# Designing a minibinder against the flagellar assembly protein FliW

Target, FliW from Gemmatimonas sp.: MNSIAMDAVSAHAVPDDVAIDVQFPMPLWGIPHARTYALRPASREGVWWLQSHEEPVTTFVLADPFVVEPSYAIDLGEKEKASLRATSADDVIALVILTLPAGPVQPVTGNFRAPVVINLRAGLGLQVVNRDESQHLTRPVSLGAYPLRHDGMAAPATDG

Starting binder: SYKERLEKFKKEFKEKVKDENVSPKALLDFAKSLGKFYKEDIKDPGATSESFAALDIFLELIHNFPEQRGEIVAEFVKGINSN

The two are predicted to dock like this:
Amino acid sequence: MNSIAMDAVSAHAVPDDVAIDVQFPMPLWGIPHARTYALRPASREGVWWLQSHEEPVTTFVLADPFVVEPSYAIDLGEKEKASLRATSADDVIALVILTLPAGPVQPVTGNFRAPVVINLRAGLGLQVVNRDESQHLTRPVSLGAYPLRHDGMAAPATDG
Amino acid sequence: SYKERLEKFKKEFKEKVKDENVSPKALLDFAKSLGKFYKEDIKDPGATSESFAALDIFLELIHNFPEQRGEIVAEFVKGINSN
Repeated sequence: MNSIAMDAVSAHAVPDDVAIDVQFPMPLWGIPHARTYALRPASREGVWWLQSHEEPVTTFVLADPFVVEPSYAIDLGEKEKASLRATSADDVIALVILTLPAGPVQPVTGNFRAPVVINLRAGLGLQVVNRDESQHLTRPVSLGAYPLRHDGMAAPATDG
Repeated sequence: SYKERLEKFKKEFKEKVKDENVSPKALLDFAKSLGKFYKEDIKDPGATSESFAALDIFLELIHNFPEQRGEIVAEFVKGINSN
């Protein structure tokens, strides 16, 4: 019940084809117009889409940092736990926002310094500063580290 | 229908991944078309599995064509912003 590490609440807790509504009591940094999002697993394990209900529609790709850094950890303060209605690490997942390249031959990067923490049961999310100062705002991330769950892209239900 | 359009995009993606001689222009035209398709799909702010399917195709395009991924992103965004 209670000895489960952060990785035990990973992508496997959310059905592949179901979007979960997540409310952000404080907006994501730089996106003051949006407080409510739909969260859905992407076709790769450990990758997620987060899409605002408010317009202009804003969409983020998020990735499970534990997949590429098994020692990744966050330490939530009391205000943050209250905002998330969380009492233990088992109540939340942590995801990092990926930045897709804007110029030629640039890598995908992730913000490991300011993860998005989500209590899936409560439908609450919060962007927090990781207290580990060695974590970087722009860390290269290989999408290849996140395996396709199955034939995802290649296995549509019908050809039509 | 929307479903038929999505299946067409999936088919074209698979063909481009198999084609060892796919031109950069063909990739970028595809990315722009996919962006336009995604824009049309997200007009309803209620997220659906179909709007995320277009995004899944886009993500796989970036993964499978790393030498053009920046240009692919730029063209996808141009597709979103086109009239």

All structures and binding effects described here are computed predictions, not measurements.

## Round 1

The binder's K18, in helix 1, and T48, in helix 3, have no lasting contact with FliW. Would K18→A + T48→Q hurt the binder's grip?

No, predicted binding holds about steady, and the starting design remains the incumbent. A18 makes no contact either and Q48 only grazes target Q51, which may be why little changes.

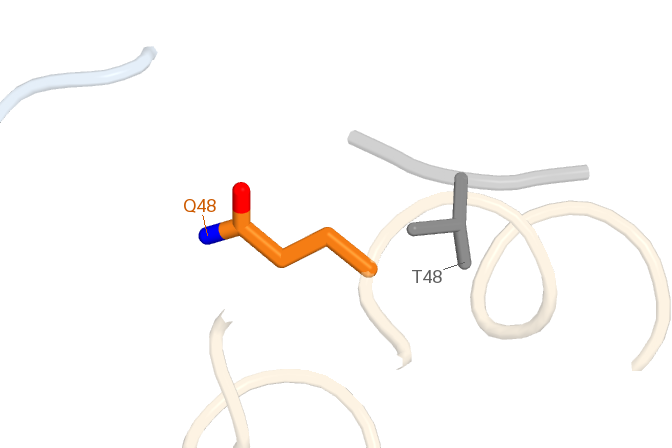
T48→Q, with the old side chain gray and the new one orange; target residues, blue in these close-ups, are too distant to appear here. Each close-up shows one of several predicted models, with close polar atoms joined by dashes; the description keeps to bonds found in a majority of the models.

## Round 2

The binder's D56, in helix 3, forms a salt bridge with target R40 and hydrogen bonds with target W49 and the S43 backbone. Its R69, in helix 4, rests against target P101 and hydrogen-bonds to the Q106 backbone. D56→S + R69→K: keep or toss?

Toss; predicted binding worsens sharply. No reliable bound arrangement emerges. Serine lacks aspartate's charge and lysine offers fewer hydrogen bonds than arginine, so either replacement could be responsible.

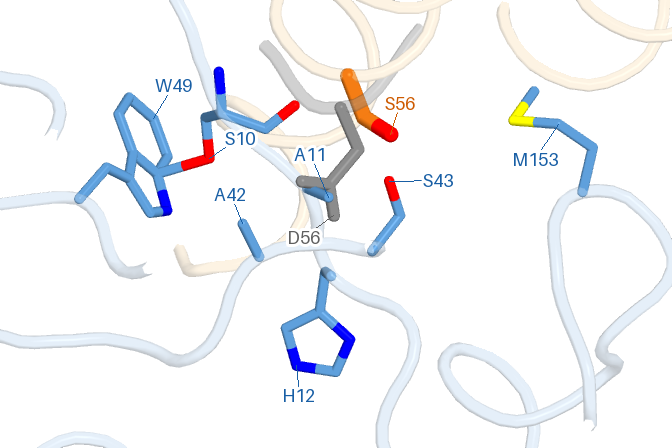
D56→S beside target A42, S43, W49 and M153.

## Round 3

In binder helix 3, S51 brushes target Q51 and L55 lies against target W49. Does S51→L + L55→I weaken or strengthen the association?

It greatly weakens the modelled association, leaving the binder's placement uncertain. Leucine may crowd serine's small space, or isoleucine's earlier branch may fit the tryptophan poorly.

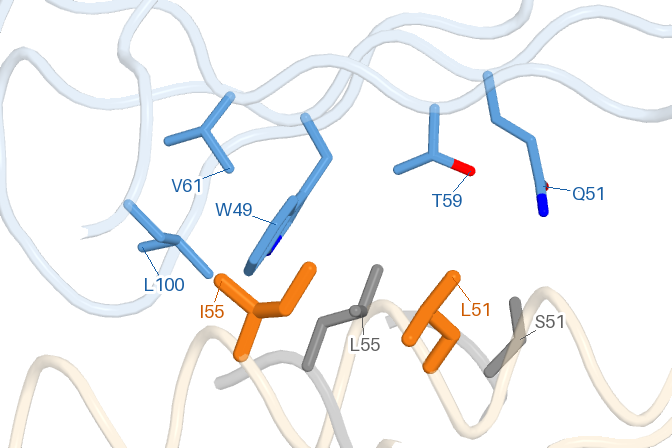
S51→L + L55→I with target W49, Q51, T59, V61 and L100.

## Round 4

Binder Y38, in helix 2, hydrogen-bonds to target Q51 and T59. Binder L59, in helix 3, nestles against target W49 and L143. Would Y38→D + L59→K hurt the grip?

Yes, binding is expected to be far weaker. The variant finds no convincing position on FliW. Aspartate probably cannot reach tyrosine's partners, while lysine brings a charge to a greasy patch.

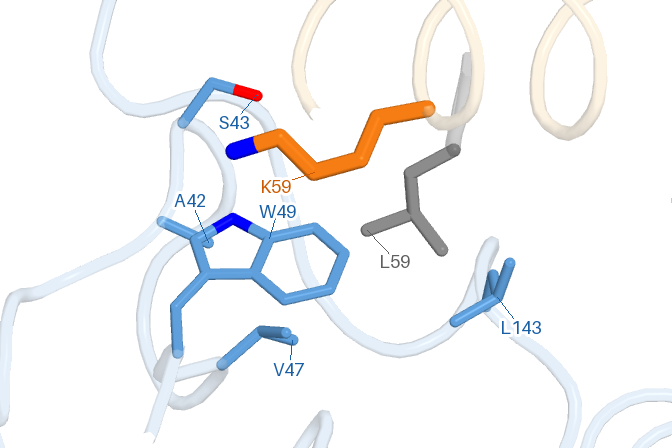
L59→K, overlaid on the incumbent's pose, near target V47, W49 and L143.

## Round 5

Binder L59 meets target W49 and L143, while G70, in helix 4, skims the target's P101–P104 loop. L59→W + G70→A: keep or toss?

Toss; computed binding is much worse. The complex is too uncertain to read contacts from. Tryptophan may be too bulky for leucine's place, though the added methyl at position 70 could also matter.

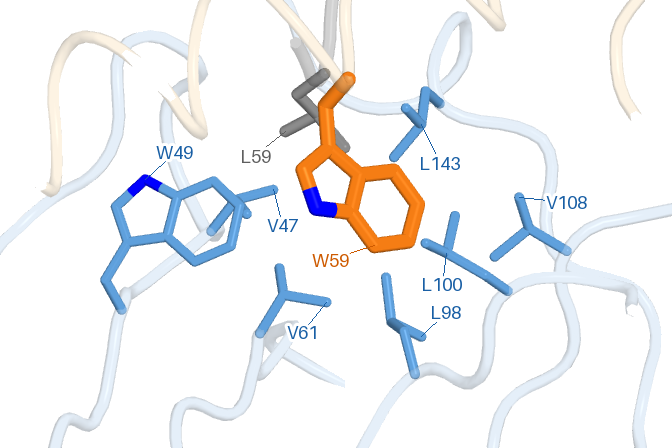
L59→W among target V47, W49, L100 and L143.

## Round 6

Neither the binder's Y2, in helix 1, nor its T48 touches FliW consistently. Does Y2→F + T48→Q weaken or strengthen the association?

It greatly strengthens the predicted association, and both replacements pass into the new incumbent. F2 has no stable target contact, and Q48 lightly touches target A19, A38, Q51 and H53. Such faint contacts hardly explain the gain. T48→Q also appears in the neutral first round, so its partner seems to matter, but neither replacement is tested alone.

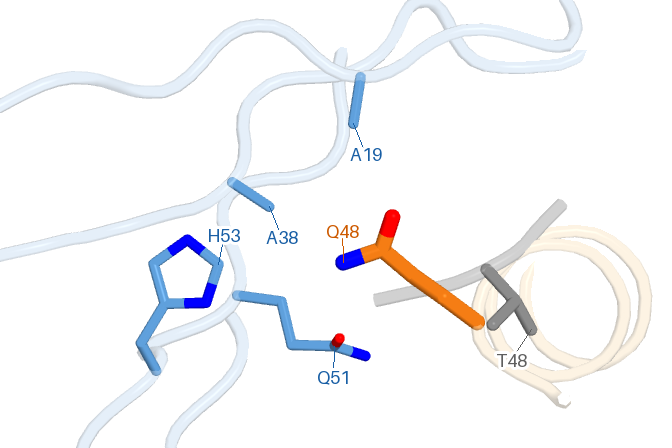
T48→Q with target A19, A38, Q51 and H53.

## Round 7

Binder K14, in helix 1, leans on target G152 and hydrogen-bonds to its backbone; binder K18 has no regular target partner. Would K14→R + K18→A hurt the grip?

Yes, the modelled grip weakens severely. Neither new residue holds on to FliW, and the binder shifts, losing the hydrogen bond from its S51 to target Q51 and the contact of its I62 with target L100. These scattered losses plausibly explain the drop.

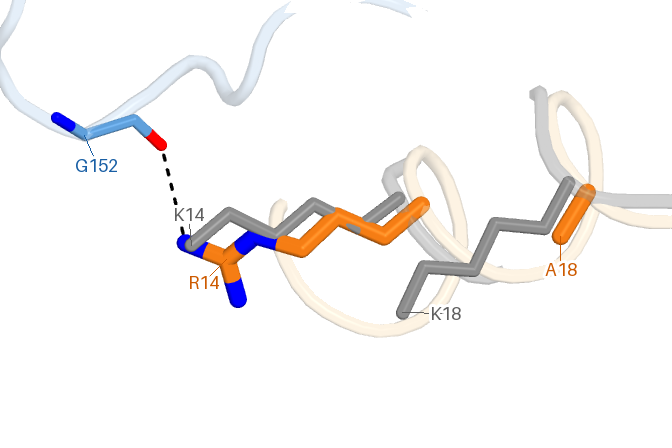
K14→R + K18→A with target G152.

## Round 8

The binder's E15 and K18, both in helix 1, make no sustained contact with the target. E15→D + K18→A: keep or toss?

Toss; predicted binding worsens. The new residues also leave FliW alone, yet binder S51 loses its hydrogen bond to target Q51. The effect seems indirect, perhaps because aspartate supports a helix less well than glutamate.

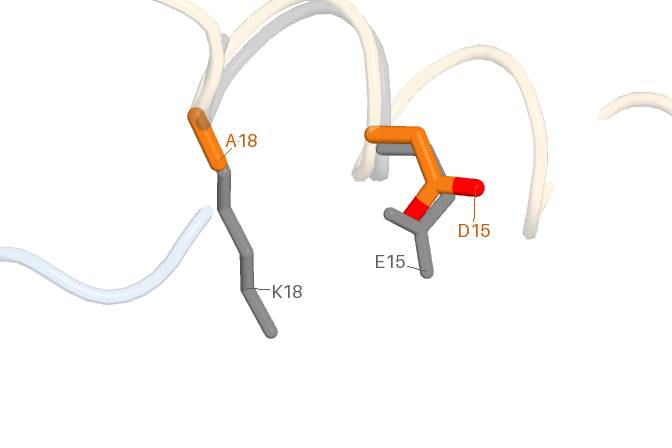
E15→D + K18→A, with no target residue near enough to show.

## Round 9

In binder helix 3, F52 covers target A38, R40, W49 and Q51, while H63 hydrogen-bonds to target R44 and touches both it and L143. Does F52→L + H63→N weaken or strengthen the association?

It weakens it greatly in the prediction, with no dependable docking arrangement. Leucine lacks phenylalanine's broad face, and asparagine may fall short of target R44; either could be costly.

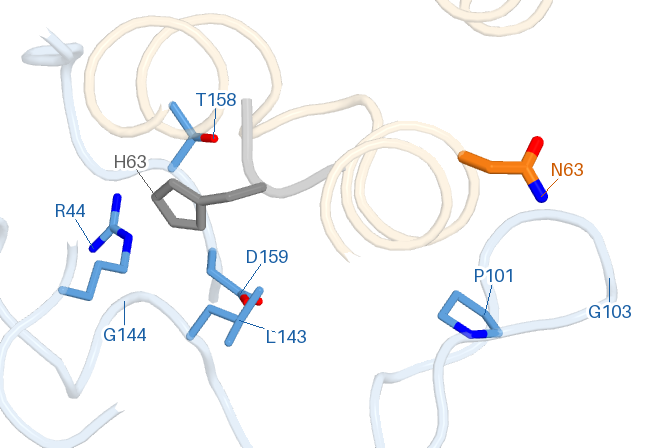
H63→N, overlaid on the incumbent's pose, near target R44, L143 and G144.

## Round 10

Binder K14 holds the backbone of target G152, whereas V77, in helix 4, has no persistent target contact. Would K14→R + V77→N hurt the grip?

Yes, binding is predicted to weaken. R14 merely brushes target M153 and P156, and N77 finds no partner on FliW. Asparagine may unsettle helix 4, but the pairing leaves the cause open.

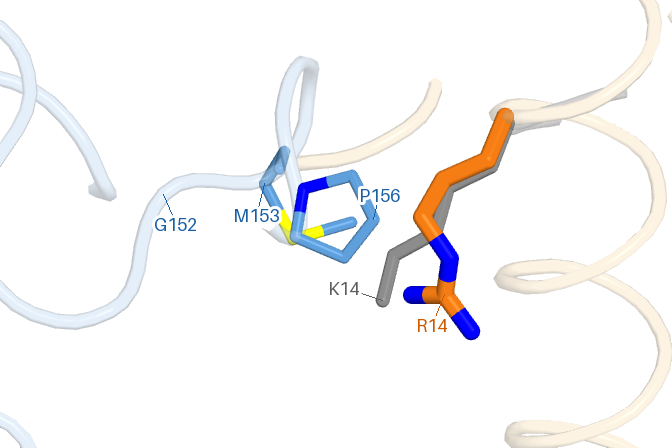
K14→R with target G152, M153 and P156.

## Round 11

Binder I57, in helix 3, sits against target M153, and binder H63 engages target R44 and L143. I57→V + H63→Q: keep or toss?

Toss; modelled binding falls steeply. Where the binder sits becomes unclear. Valine may offer the methionine too little surface, and flexible glutamine may not reproduce the fit of histidine's ring.

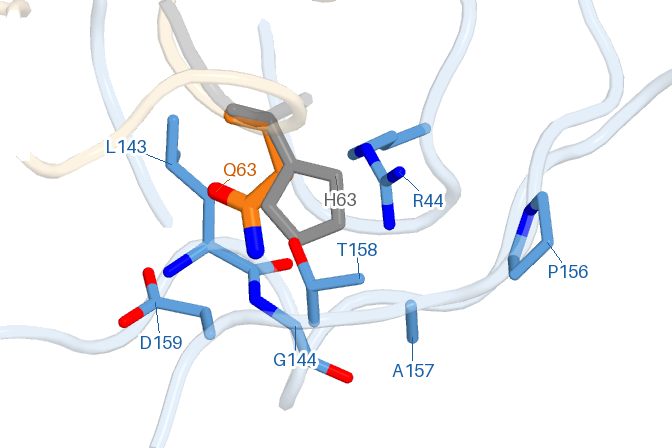
H63→Q, overlaid on the incumbent's pose, near target R44, L143 and G144.

## Round 12

Binder F9, in helix 1, lacks a stable target contact, while I62, in helix 3, presses on target L100 and L143. Does F9→Y + I62→A weaken or strengthen the association?

The computed association is far weaker. Neither new residue engages FliW. Binder R69 trades target P101 for P107 and V108, binder V73 reaches target A102, and binder F52 loses target A38. Alanine probably leaves a hydrophobic gap, although tyrosine's hydroxyl could also disturb the binder's fold.

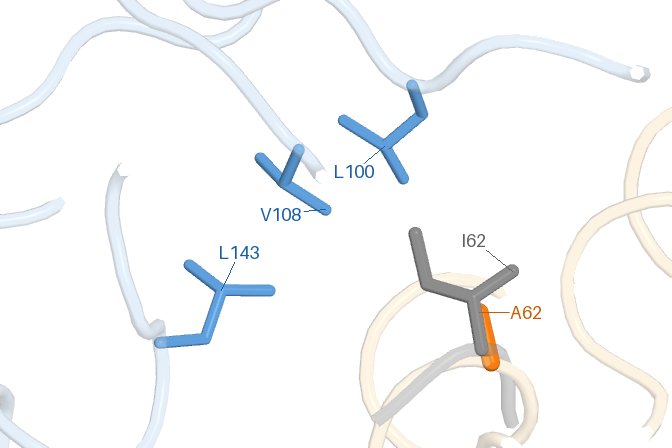
I62→A with target L100, V108 and L143.

## Round 13

Binder L55 and D56 both contact target W49, and D56 also engages target R40, A42 and S43. Would L55→Q + D56→Y hurt the grip?

Yes, the expected loss is large, and no credible complex emerges. Glutamine makes a nonpolar contact site polar, while tyrosine swaps a compact charge for a bulky ring. Both plausibly suit this surface poorly.

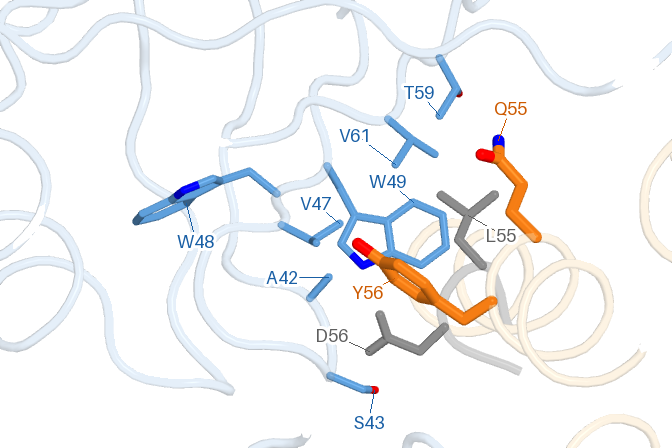
L55→Q + D56→Y near target A42, S43, V47 and W49.

## Round 14

Binder H63 hydrogen-bonds to target R44 and touches L143; binder G70 just grazes target P101, A102 and G103. H63→W + G70→W: keep or toss?

Toss; predicted binding declines. W63 spreads over target R44, L143, G144 and Y146, W70 covers target P101–P104, and binder E60 settles against target S43. However, the hydrogen bonds from binder positions 63, 51 and 69 to target R44, Q51 and Q106 disappear, as does binder L59's contact with target L143. The extra surface apparently cannot repay those losses.

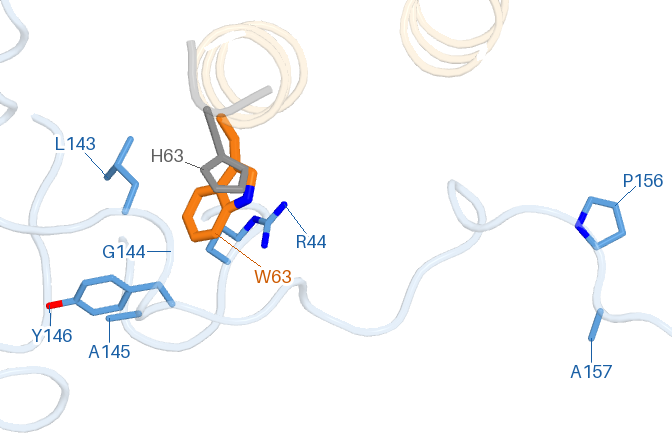
H63→W near target R44, L143, G144 and Y146.

## Round 15

Binder E60, in helix 3, forms a salt bridge with target R44, hydrogen-bonds to S43 and touches M153. Binder P66, in a loop, has no regular target partner. Does E60→D + P66→N weaken or strengthen the association?

It sharply weakens the modelled association. D60 keeps only the salt bridge, and N66 adds no contact. Binder S51 and H63 lose their hydrogen bonds to target Q51 and R44, and binder F52 leaves target A38. Reach seems to matter alongside charge, though removing proline may also loosen the loop.

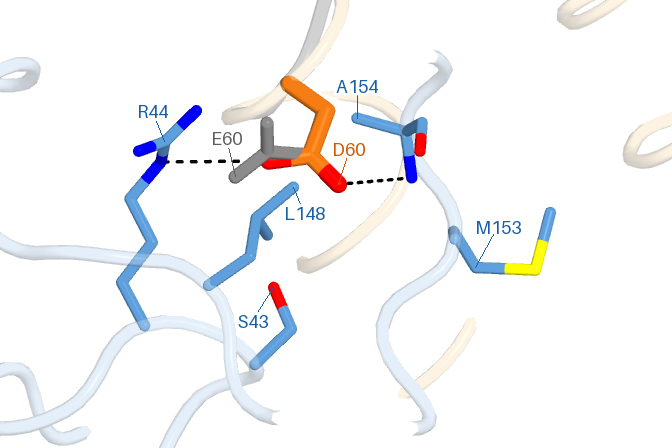
E60→D near target S43, R44, L148 and M153.

## Round 16

Binder K14 hydrogen-bonds to the backbone of target G152, while D41, in helix 2, makes no lasting target contact. Would K14→R + D41→L hurt the grip?

No, predicted binding improves, and this variant becomes the incumbent. R14 only skims target G152 and M153, and L41 has no firm target contact. Binder E60 gains packing against target S43 and L148, and binder V73 against target A102, while binder H63 loses target L143.

A subtle resettling may explain the gain, and the bond to target G152 looks dispensable. K14→R appears in two losing pairs, which hints that D41→L helps, but no variant isolates it.

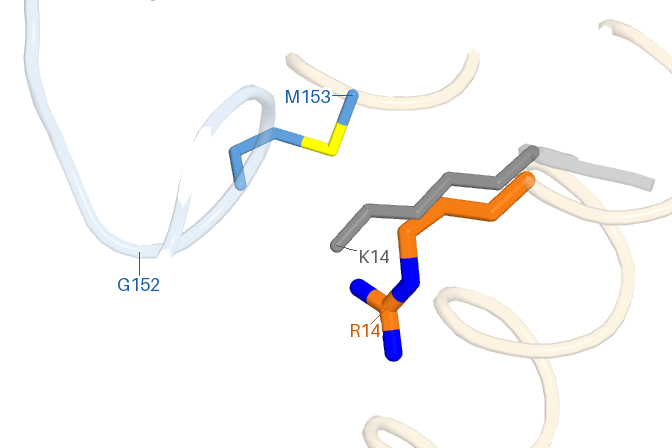
K14→R with target G152 and M153.

## What FliW wants from a binder

The best design overall carries Y2→F + K14→R + D41→L + T48→Q. It is predicted to bind far better than the start, with a confidently modelled interface.

Final binder: SFKERLEKFKKEFREKVKDENVSPKALLDFAKSLGKFYKELIKDPGAQSESFAALDIFLELIHNFPEQRGEIVAEFVKGINSN

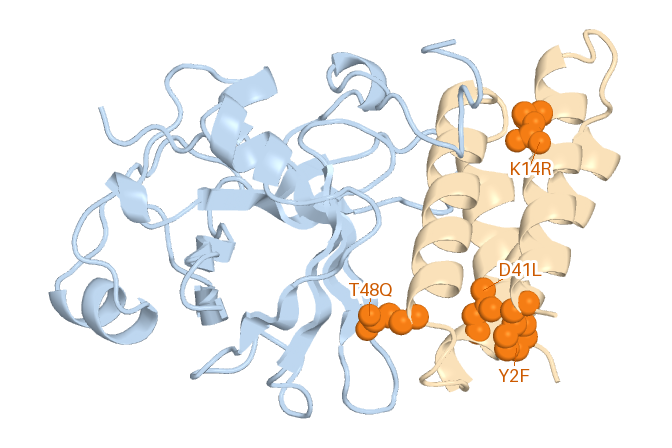
The final complex, with FliW pale blue, the binder pale orange and side chains that differ from the start as orange spheres.

The predictions favor an interface built on binder helix 3. Its nonpolar side chains, aromatic F52 and aliphatic L55 and L59, gather around target W49. Binder F58 and I62 meet target L100, binder L59 and I62 meet target L143, and binder I57 joins F13 against target M153.

They also favor a compact acid at binder position 56 for target R40, a longer acid at 60 for target R44 and S43, and histidine at 63 for target R44. Binder Y38 and S51 offer hydroxyls to target Q51, while binder R69 and V73 hold the target loop spanning L100 to V108.

Variants that shorten, enlarge or change the polarity of the central residues all fare worse in the predictions, even when they add contacts, although paired replacements leave individual blame uncertain. The predicted gains come from peripheral changes that preserve this core, and even at the periphery a replacement can carry a cost.